# Changing an antibody Fv against a 2Fe-2S ferredoxin-type protein

The starting design is an antibody Fv that sits across the strands and a neighbouring helix of a 2Fe-2S ferredoxin-type domain-containing protein from Acidobacteriota, possibly one domain of the full protein. All structures and outcomes here are computed predictions, not laboratory measurements.

Target: MFATPPAEIFEPYERLIPIEVLGRVVYVPENNVILRGFQFLDMEGISYGDFCWNGDCTNCQIRYFRPGEDRERPALSCRIRVREGMRIVGLSPHIRLRCLSGSEPPSSLTAASG

Starting design: VH: QVQLVQSGAEVKKPGASVKVSCKASGYTFTDYYINWMRQAPGQGLEWMGWINTDSGSTTYADKFQGRVTFTLDTSISTAYMELSRLRSDDTAVYYCARLNQRLGGIFDYWGQGTLVTVSS VL: DVVMTQSPLSLPVTLGQPASISCRSSQSLLVGDGNNYLHWYLQKPGQSPQLLIYLASKRASGVPDRFSGSGSGTDFTLKISRVEAEDVGVYYCMQILISPATFGQGTKLEIK

Folding the sequences together gives this model.
């Protein structure tokens, strides 16, 4: 639980920008890492989650597409800044976003079955 | 003096398509997304999706996925919404609106609306 | 989808009296920056919608101070301290933070 106003943990921003997460477009603050954008959407779920915030663990791992690209990439969401138009198609099981419950599973994560 | 001016009313038969234009003026067209909403007679507002006027990237509400297409002509600062395979329950006033991302995601300017009537 | 539920759906009000409109969202609109991402629009008869209140409580430019917004999380209220004839129309709450953007059903305010 933070003693300071929640907005102070975010890098300064003026705009909310759209990114896609599990098939659903959400708005997150610009100029912040992706995991901070998840925290913006679900403060409790991310703040009390098991995350190192420094790249030492893989609990914040995601799979995503850069804006306008068709190549799926792995990333640590604590290390990669949001970009307008990103498409996040897979989340580590440690990332639980209550605002997105019932979202479509990413099709690219099922490719291991073929 | 931001303005969004839409094309005129249309009457269509079921199965046809309609294309509504939305011409913007008074601001830099590519700085703001254009969103499309509709409102059936006596009903509430329903969001259809948006287009990024800079990149052309689109998002469609699931209900309209596969039937709606948003396009642009940036040389005349105009956005278009095309809805295909029309049904009688597509009868509605269709609105374009500018999204202002700096005020928390609000529609600060709206077109005047375009009535589309679908009847046999 | 984030479901926005308004009450009442029909609101007859005597001129000069207060009015209150409720909006409940199916999930919290209070996000990590401390703001509530809930907006209010008015659609006057025969017109396009217009913004009244953004971020739950902030009045849009040109909106009279008899309009106020309050609430947090999932429960929000729009109040008109003294209803005037030009306030007739349909009031909508709206969120766009999580696609699809969703509106409440609308509250039709009429002078009785």

Numbering is sequential along each chain, not by an antibody scheme. Light CDR3 lies along a target strand, with backbone hydrogen bonds from light L97 to target Y27 and from light S99 to target V25. Light CDR1 gathers around target F40 on the helix. Heavy Y33 meets target P18 and E84, while heavy R102 and light D1 form salt bridges with target E14 and R24, respectively.

## Heavy N52G + light D33E + light L97V

This design is predicted to be a much weaker binder than the start, which remains the running best. Originally, heavy N52 grazes target E84, light D33 hydrogen-bonds to target Y13 and rests against F40, and light L97 lies against target Y27 and L41. The variant cannot be placed reliably, so its contacts are unknown and no single change can be blamed.

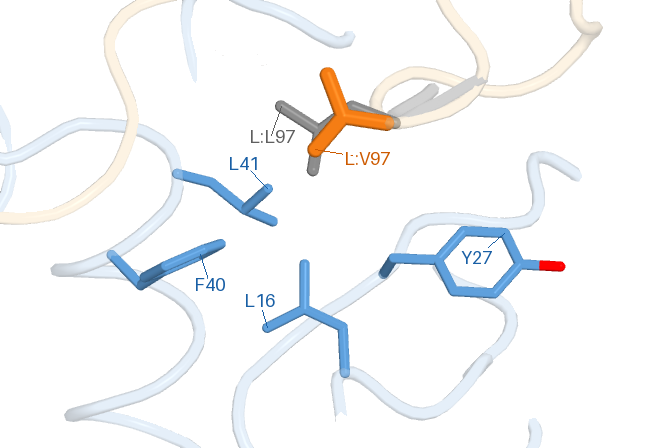
Light L97V overlaid on the earlier pose, with the old side chain gray, the new one orange and target L16, Y27, F40 and L41 blue. Dashes in these pictures mark polar contacts in a single prediction; the description keeps to bonds found in a majority of the models.

## Heavy Y33D + light I96L + light L97K

The predicted verdict on these changes is roughly neutral for binding. Heavy D33 gives up the tyrosine's contacts with target P18 and E84 and puts a negative charge near E84, although heavy N52 gains a hydrogen bond to that glutamate. Light L96 sits more closely against target Y27. Light K97 loses the Y27 contacts but stays against target L41 and hydrogen-bonds to its backbone. Gains may offset losses, and none of the changes is kept.

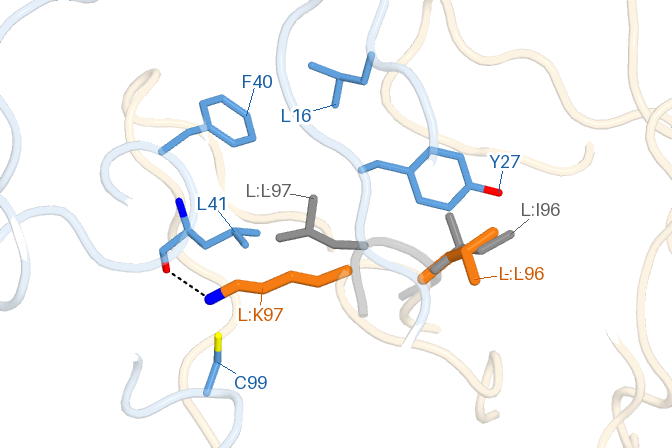
Light L97K + light I96L with target L16, Y27, F40, L41 and C99.

## Light G34Y + light I98E + light S99Q

Predicted affinity after these changes falls sharply relative to the running best, so they are dropped. Light G34 has no steady target contact to lose, but light I98 rests on target V26 and C99, and light S99 bonds through its backbone to target R24 and V25. The variant has no dependable placement. A charge in the isoleucine's nonpolar site is a plausible cause, though it is not tested alone.

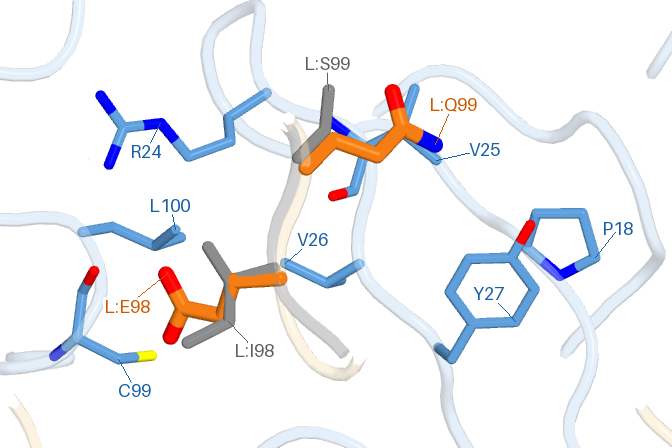
Light I98E + light S99Q overlaid on the earlier pose, near target R24, V25, V26 and C99.

## Light S99N

Light S99N is a stronger predicted binder and becomes the running best. The asparagine keeps the backbone pairing and packing with target V25. The backbone hydrogen bond to target R24 disappears, as does the packing of light L97 against target Y27. These contacts do not explain the gain.

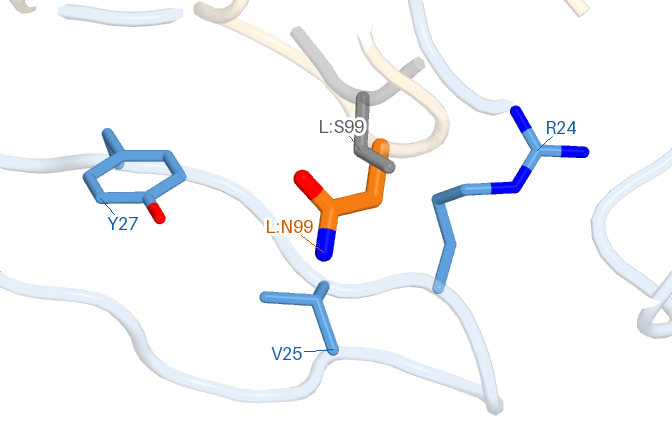
Light S99N with target R24, V25 and Y27.

## Light D33Y

Light D33Y is computed to be strongly destabilizing for binding and is not kept. The aspartate hydrogen-bonds to target Y13 and touches F40, whereas the tyrosine variant has no reliable binding position. A large ring may simply not fit where light CDR1 meets the helix.

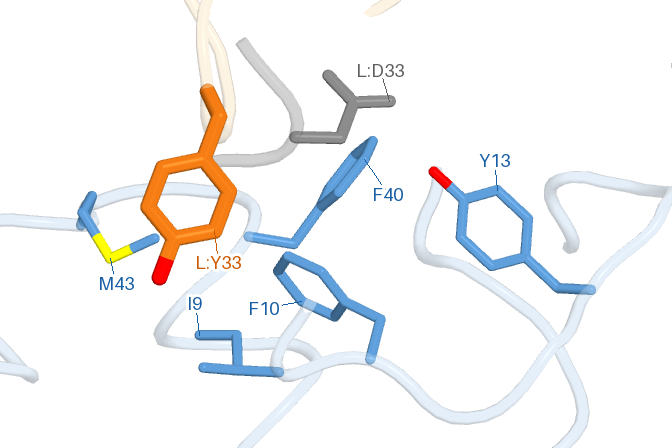
Light D33Y overlaid on the earlier pose, near target F10, Y13, F40 and M43.

## Light L97G

With light L97G, expected affinity drops far below the running best, so the leucine stays. Its backbone pairs with target Y27, and although glycine could in principle do the same, no convincing complex emerges. Glycine's flexibility may loosen the loop that presents this backbone.

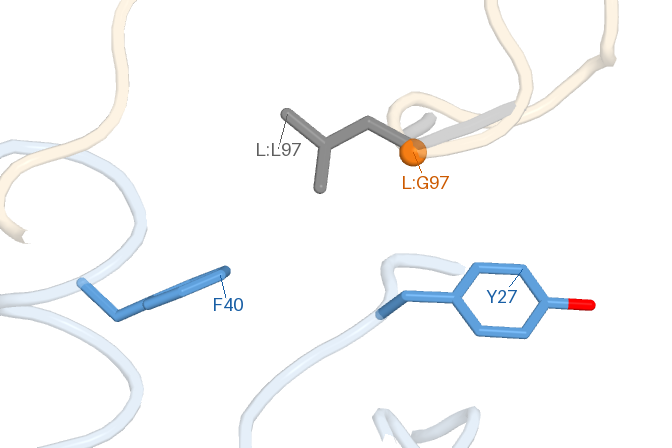
Light L97G overlaid on the earlier pose, near target Y27 and F40.

## Heavy Y33M + light G32L + light D33M

This design is modelled as a far weaker binder than the running best and is discarded. It replaces the heavy Y33 ring at target P18 and E84, the light G32 that shares a backbone hydrogen bond with target F40, and the light D33 beside that same phenylalanine. Crowding in light CDR1 is possible, but the variant's position is too uncertain to show it, and the changes cannot be separated.

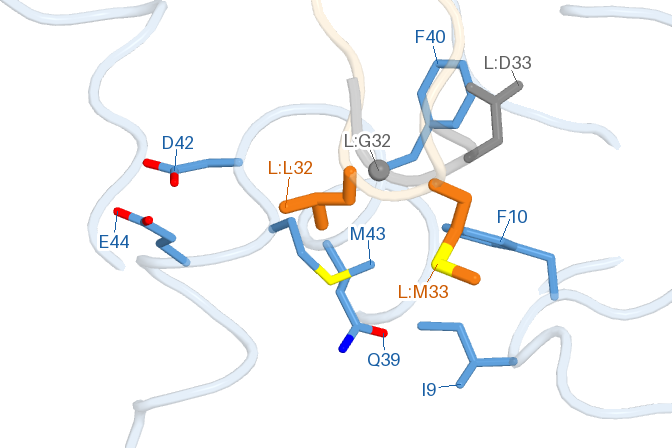
Light G32L + light D33M overlaid on the earlier pose, near target F10, Q39, F40 and M43.

## Heavy G105L

The prediction for heavy G105L is strongly stabilizing for binding, and it joins light S99N in the running best. The glycine makes no steady target contact, while the leucine reaches target L16 and Y27. Covering these strand residues with a nonpolar side chain probably outweighs the hydrogen bonds lost from heavy Q101 to target R15 and from light D33 to target Y13.

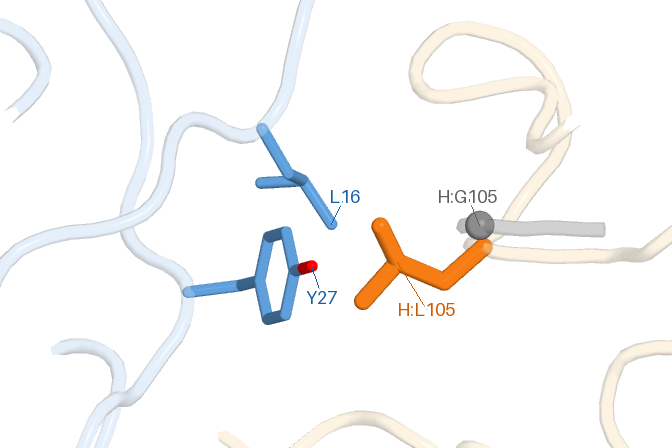
Heavy G105L with target L16 and Y27.

## Heavy W50I

Modelled affinity is about maintained after heavy W50I, and the running best is unchanged. At this stage the tryptophan lies against target P18 and hydrogen-bonds to Y27, while isoleucine only brushes Y27. The ring's contacts apparently contribute less than its size suggests.

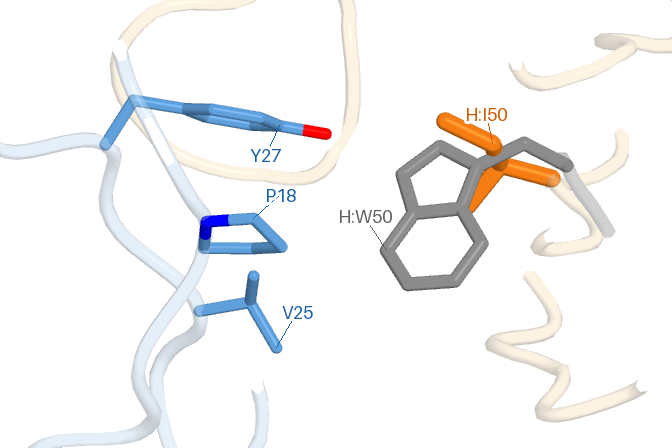
Heavy W50I with target P18, V25 and Y27.

## Heavy T59K

Heavy T59K is a weaker predicted binder than the running best and is left behind. The threonine now only skims target V25, whereas lysine lies against it and forms a salt bridge with target E20. The added contacts do not explain the loss, though desolvating and ordering a lysine can cost more than a salt bridge returns.

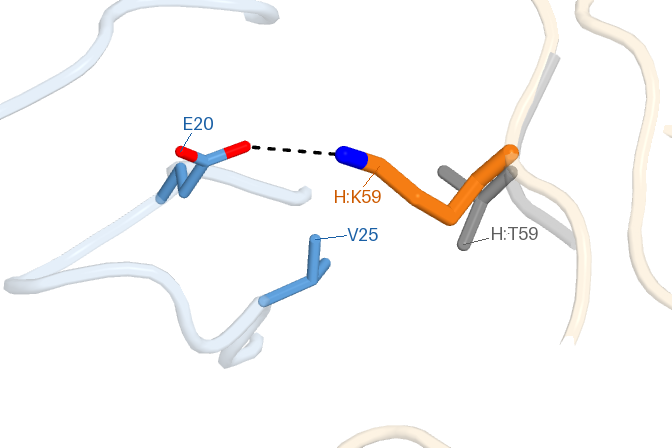
Heavy T59K with target E20 and V25.

## Heavy R102W

Heavy R102W is predicted to destabilize binding, so the arginine stays. Both side chains lie against target E14 and R15. Tryptophan removes the like-charge encounter with R15 but also the salt bridge to E14, and heavy Q101 loses its packing against target R15. The charge pair seems worth having despite the nearby repulsion.

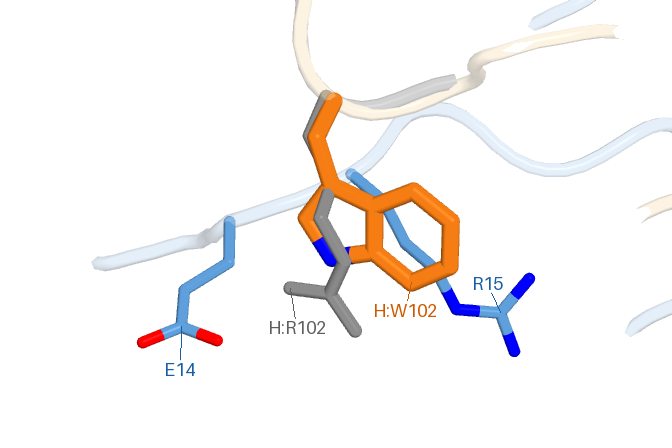
Heavy R102W with target E14 and R15.

## Light Y37L

Computed affinity with light Y37L stays about level with the running best, and the change is not adopted. The tyrosine contacts target L16 and F40, while leucine hardly reaches L16. Neighbours may compensate: light D33 gains contact with target F10 and regains its bond to Y13, and light L97 settles against target Y27 again.

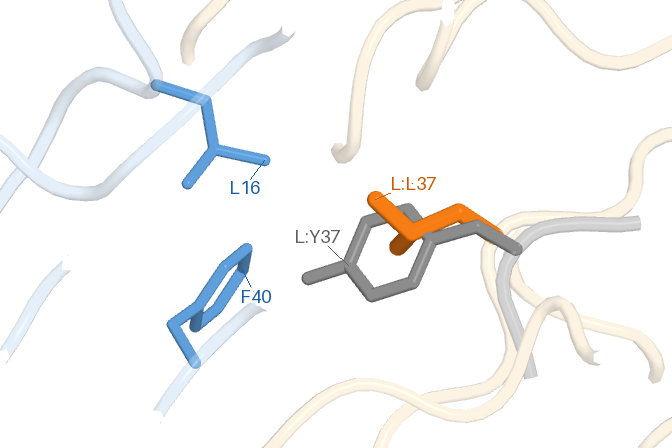
Light Y37L with target L16 and F40.

## Light D33F

Light D33F is expected to bind far more weakly than the running best and is dropped. The aspartate rests against target F40, and the phenylalanine variant cannot be positioned with confidence. Since the running best already lacks the bond to target Y13, added bulk or lost polarity is a likelier cause, which also fits light D33Y.

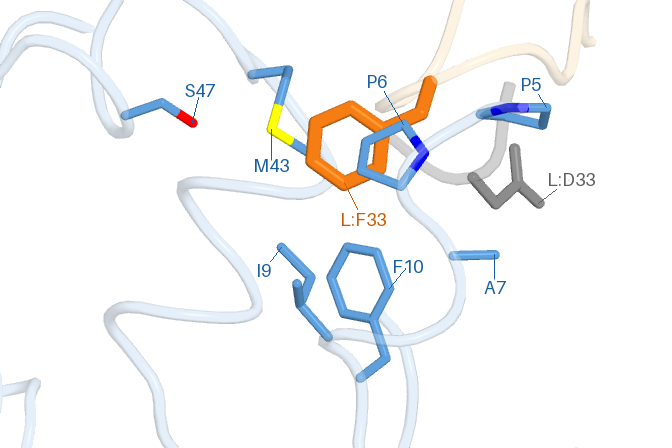
Light D33F overlaid on the earlier pose, near target I9, F10 and M43.

## Heavy R102N + light G32F + light D33N

The computed verdict on this combination is destabilizing for binding, and it is not carried forward. Heavy N102 trades the salt bridge and packing for a hydrogen bond to the backbone of target E14. Light F32 keeps the backbone bond to target F40 and spreads over target I9, F10, Q39, F40 and M43, while light N33 still touches F40.

Heavy Q101 also regains its bond to target R15, and light L97 its contact with target L41. Losing the salt bridge may outweigh all this, consistent with heavy R102W, but the design does not isolate that effect.

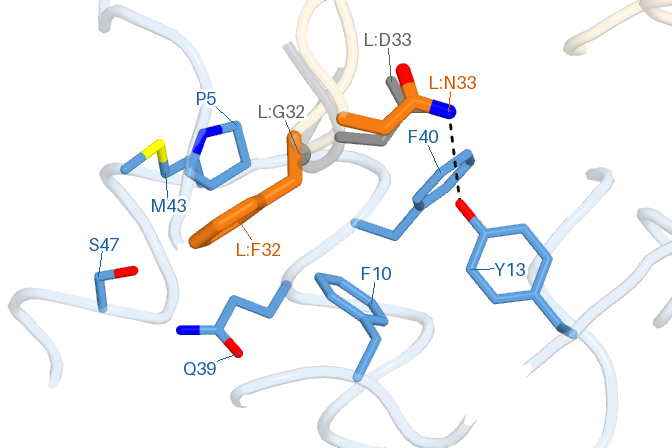
Light G32F + light D33N with target F10, Y13, Q39, F40 and M43.

## Light V31A + light G34V + light I96V

Predicted affinity increases with these changes, and all enter the running best. Light A31 keeps the contact with target F40, and light V34, like the glycine, has no steady target contact. Light V96 rests against target Y27, which the isoleucine only grazes, and light L97 regains its packing there. A closer fit around Y27 may explain the gain, but the credit belongs to the set.

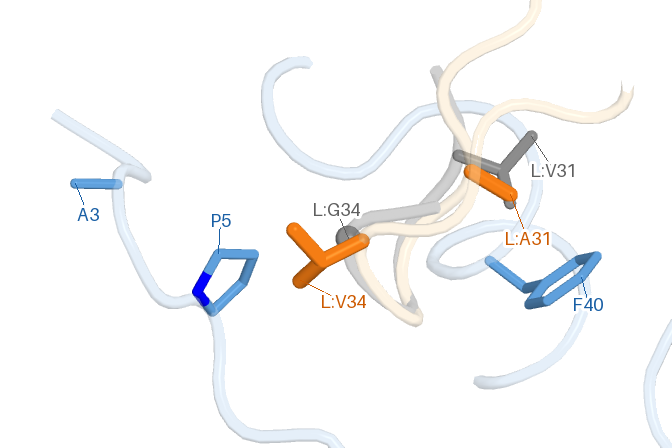
Light V31A + light G34V with target A3, P5 and F40.

## The overall best design

The best design carries heavy G105L + light V31A + light G34V + light I96V + light S99N. It is predicted to bind far better than the start, with a confidently modelled interface.

Final design: VH: QVQLVQSGAEVKKPGASVKVSCKASGYTFTDYYINWMRQAPGQGLEWMGWINTDSGSTTYADKFQGRVTFTLDTSISTAYMELSRLRSDDTAVYYCARLNQRLGLIFDYWGQGTLVTVSS VL: DVVMTQSPLSLPVTLGQPASISCRSSQSLLAGDVNNYLHWYLQKPGQSPQLLIYLASKRASGVPDRFSGSGSGTDFTLKISRVEAEDVGVYYCMQVLINPATFGQGTKLEIK

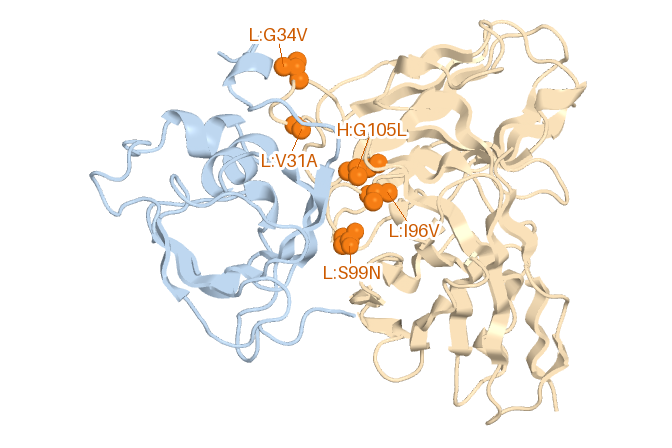
The whole final complex, with the target pale blue, the binder pale orange and side chains that differ from the start as orange spheres.

## What this target wants from a binder

The predictions favor nonpolar cover over target L16 and Y27. Leucine at heavy 105 is the clearest single gain, and heavy L99, light V96 and light L97 also surround Y27. They favor keeping light CDR3 paired with the backbone of target V25 and Y27, with asparagine at light 99, no glycine at light 97 and probably a nonpolar residue at light 98.

Around target F40, the favored design has small residues at light 31 to 33. Aromatic rings at light 33 are the clearest thing to avoid, and only designs with aspartate or asparagine there keep a reliable placement.

Among charged residues, the predictions favor arginine at heavy 102 facing target E14, but not lysine at heavy 59. Heavy W50 and light Y37 each tolerate a smaller aliphatic replacement without gain. Extra contacts alone do not guarantee better predicted binding.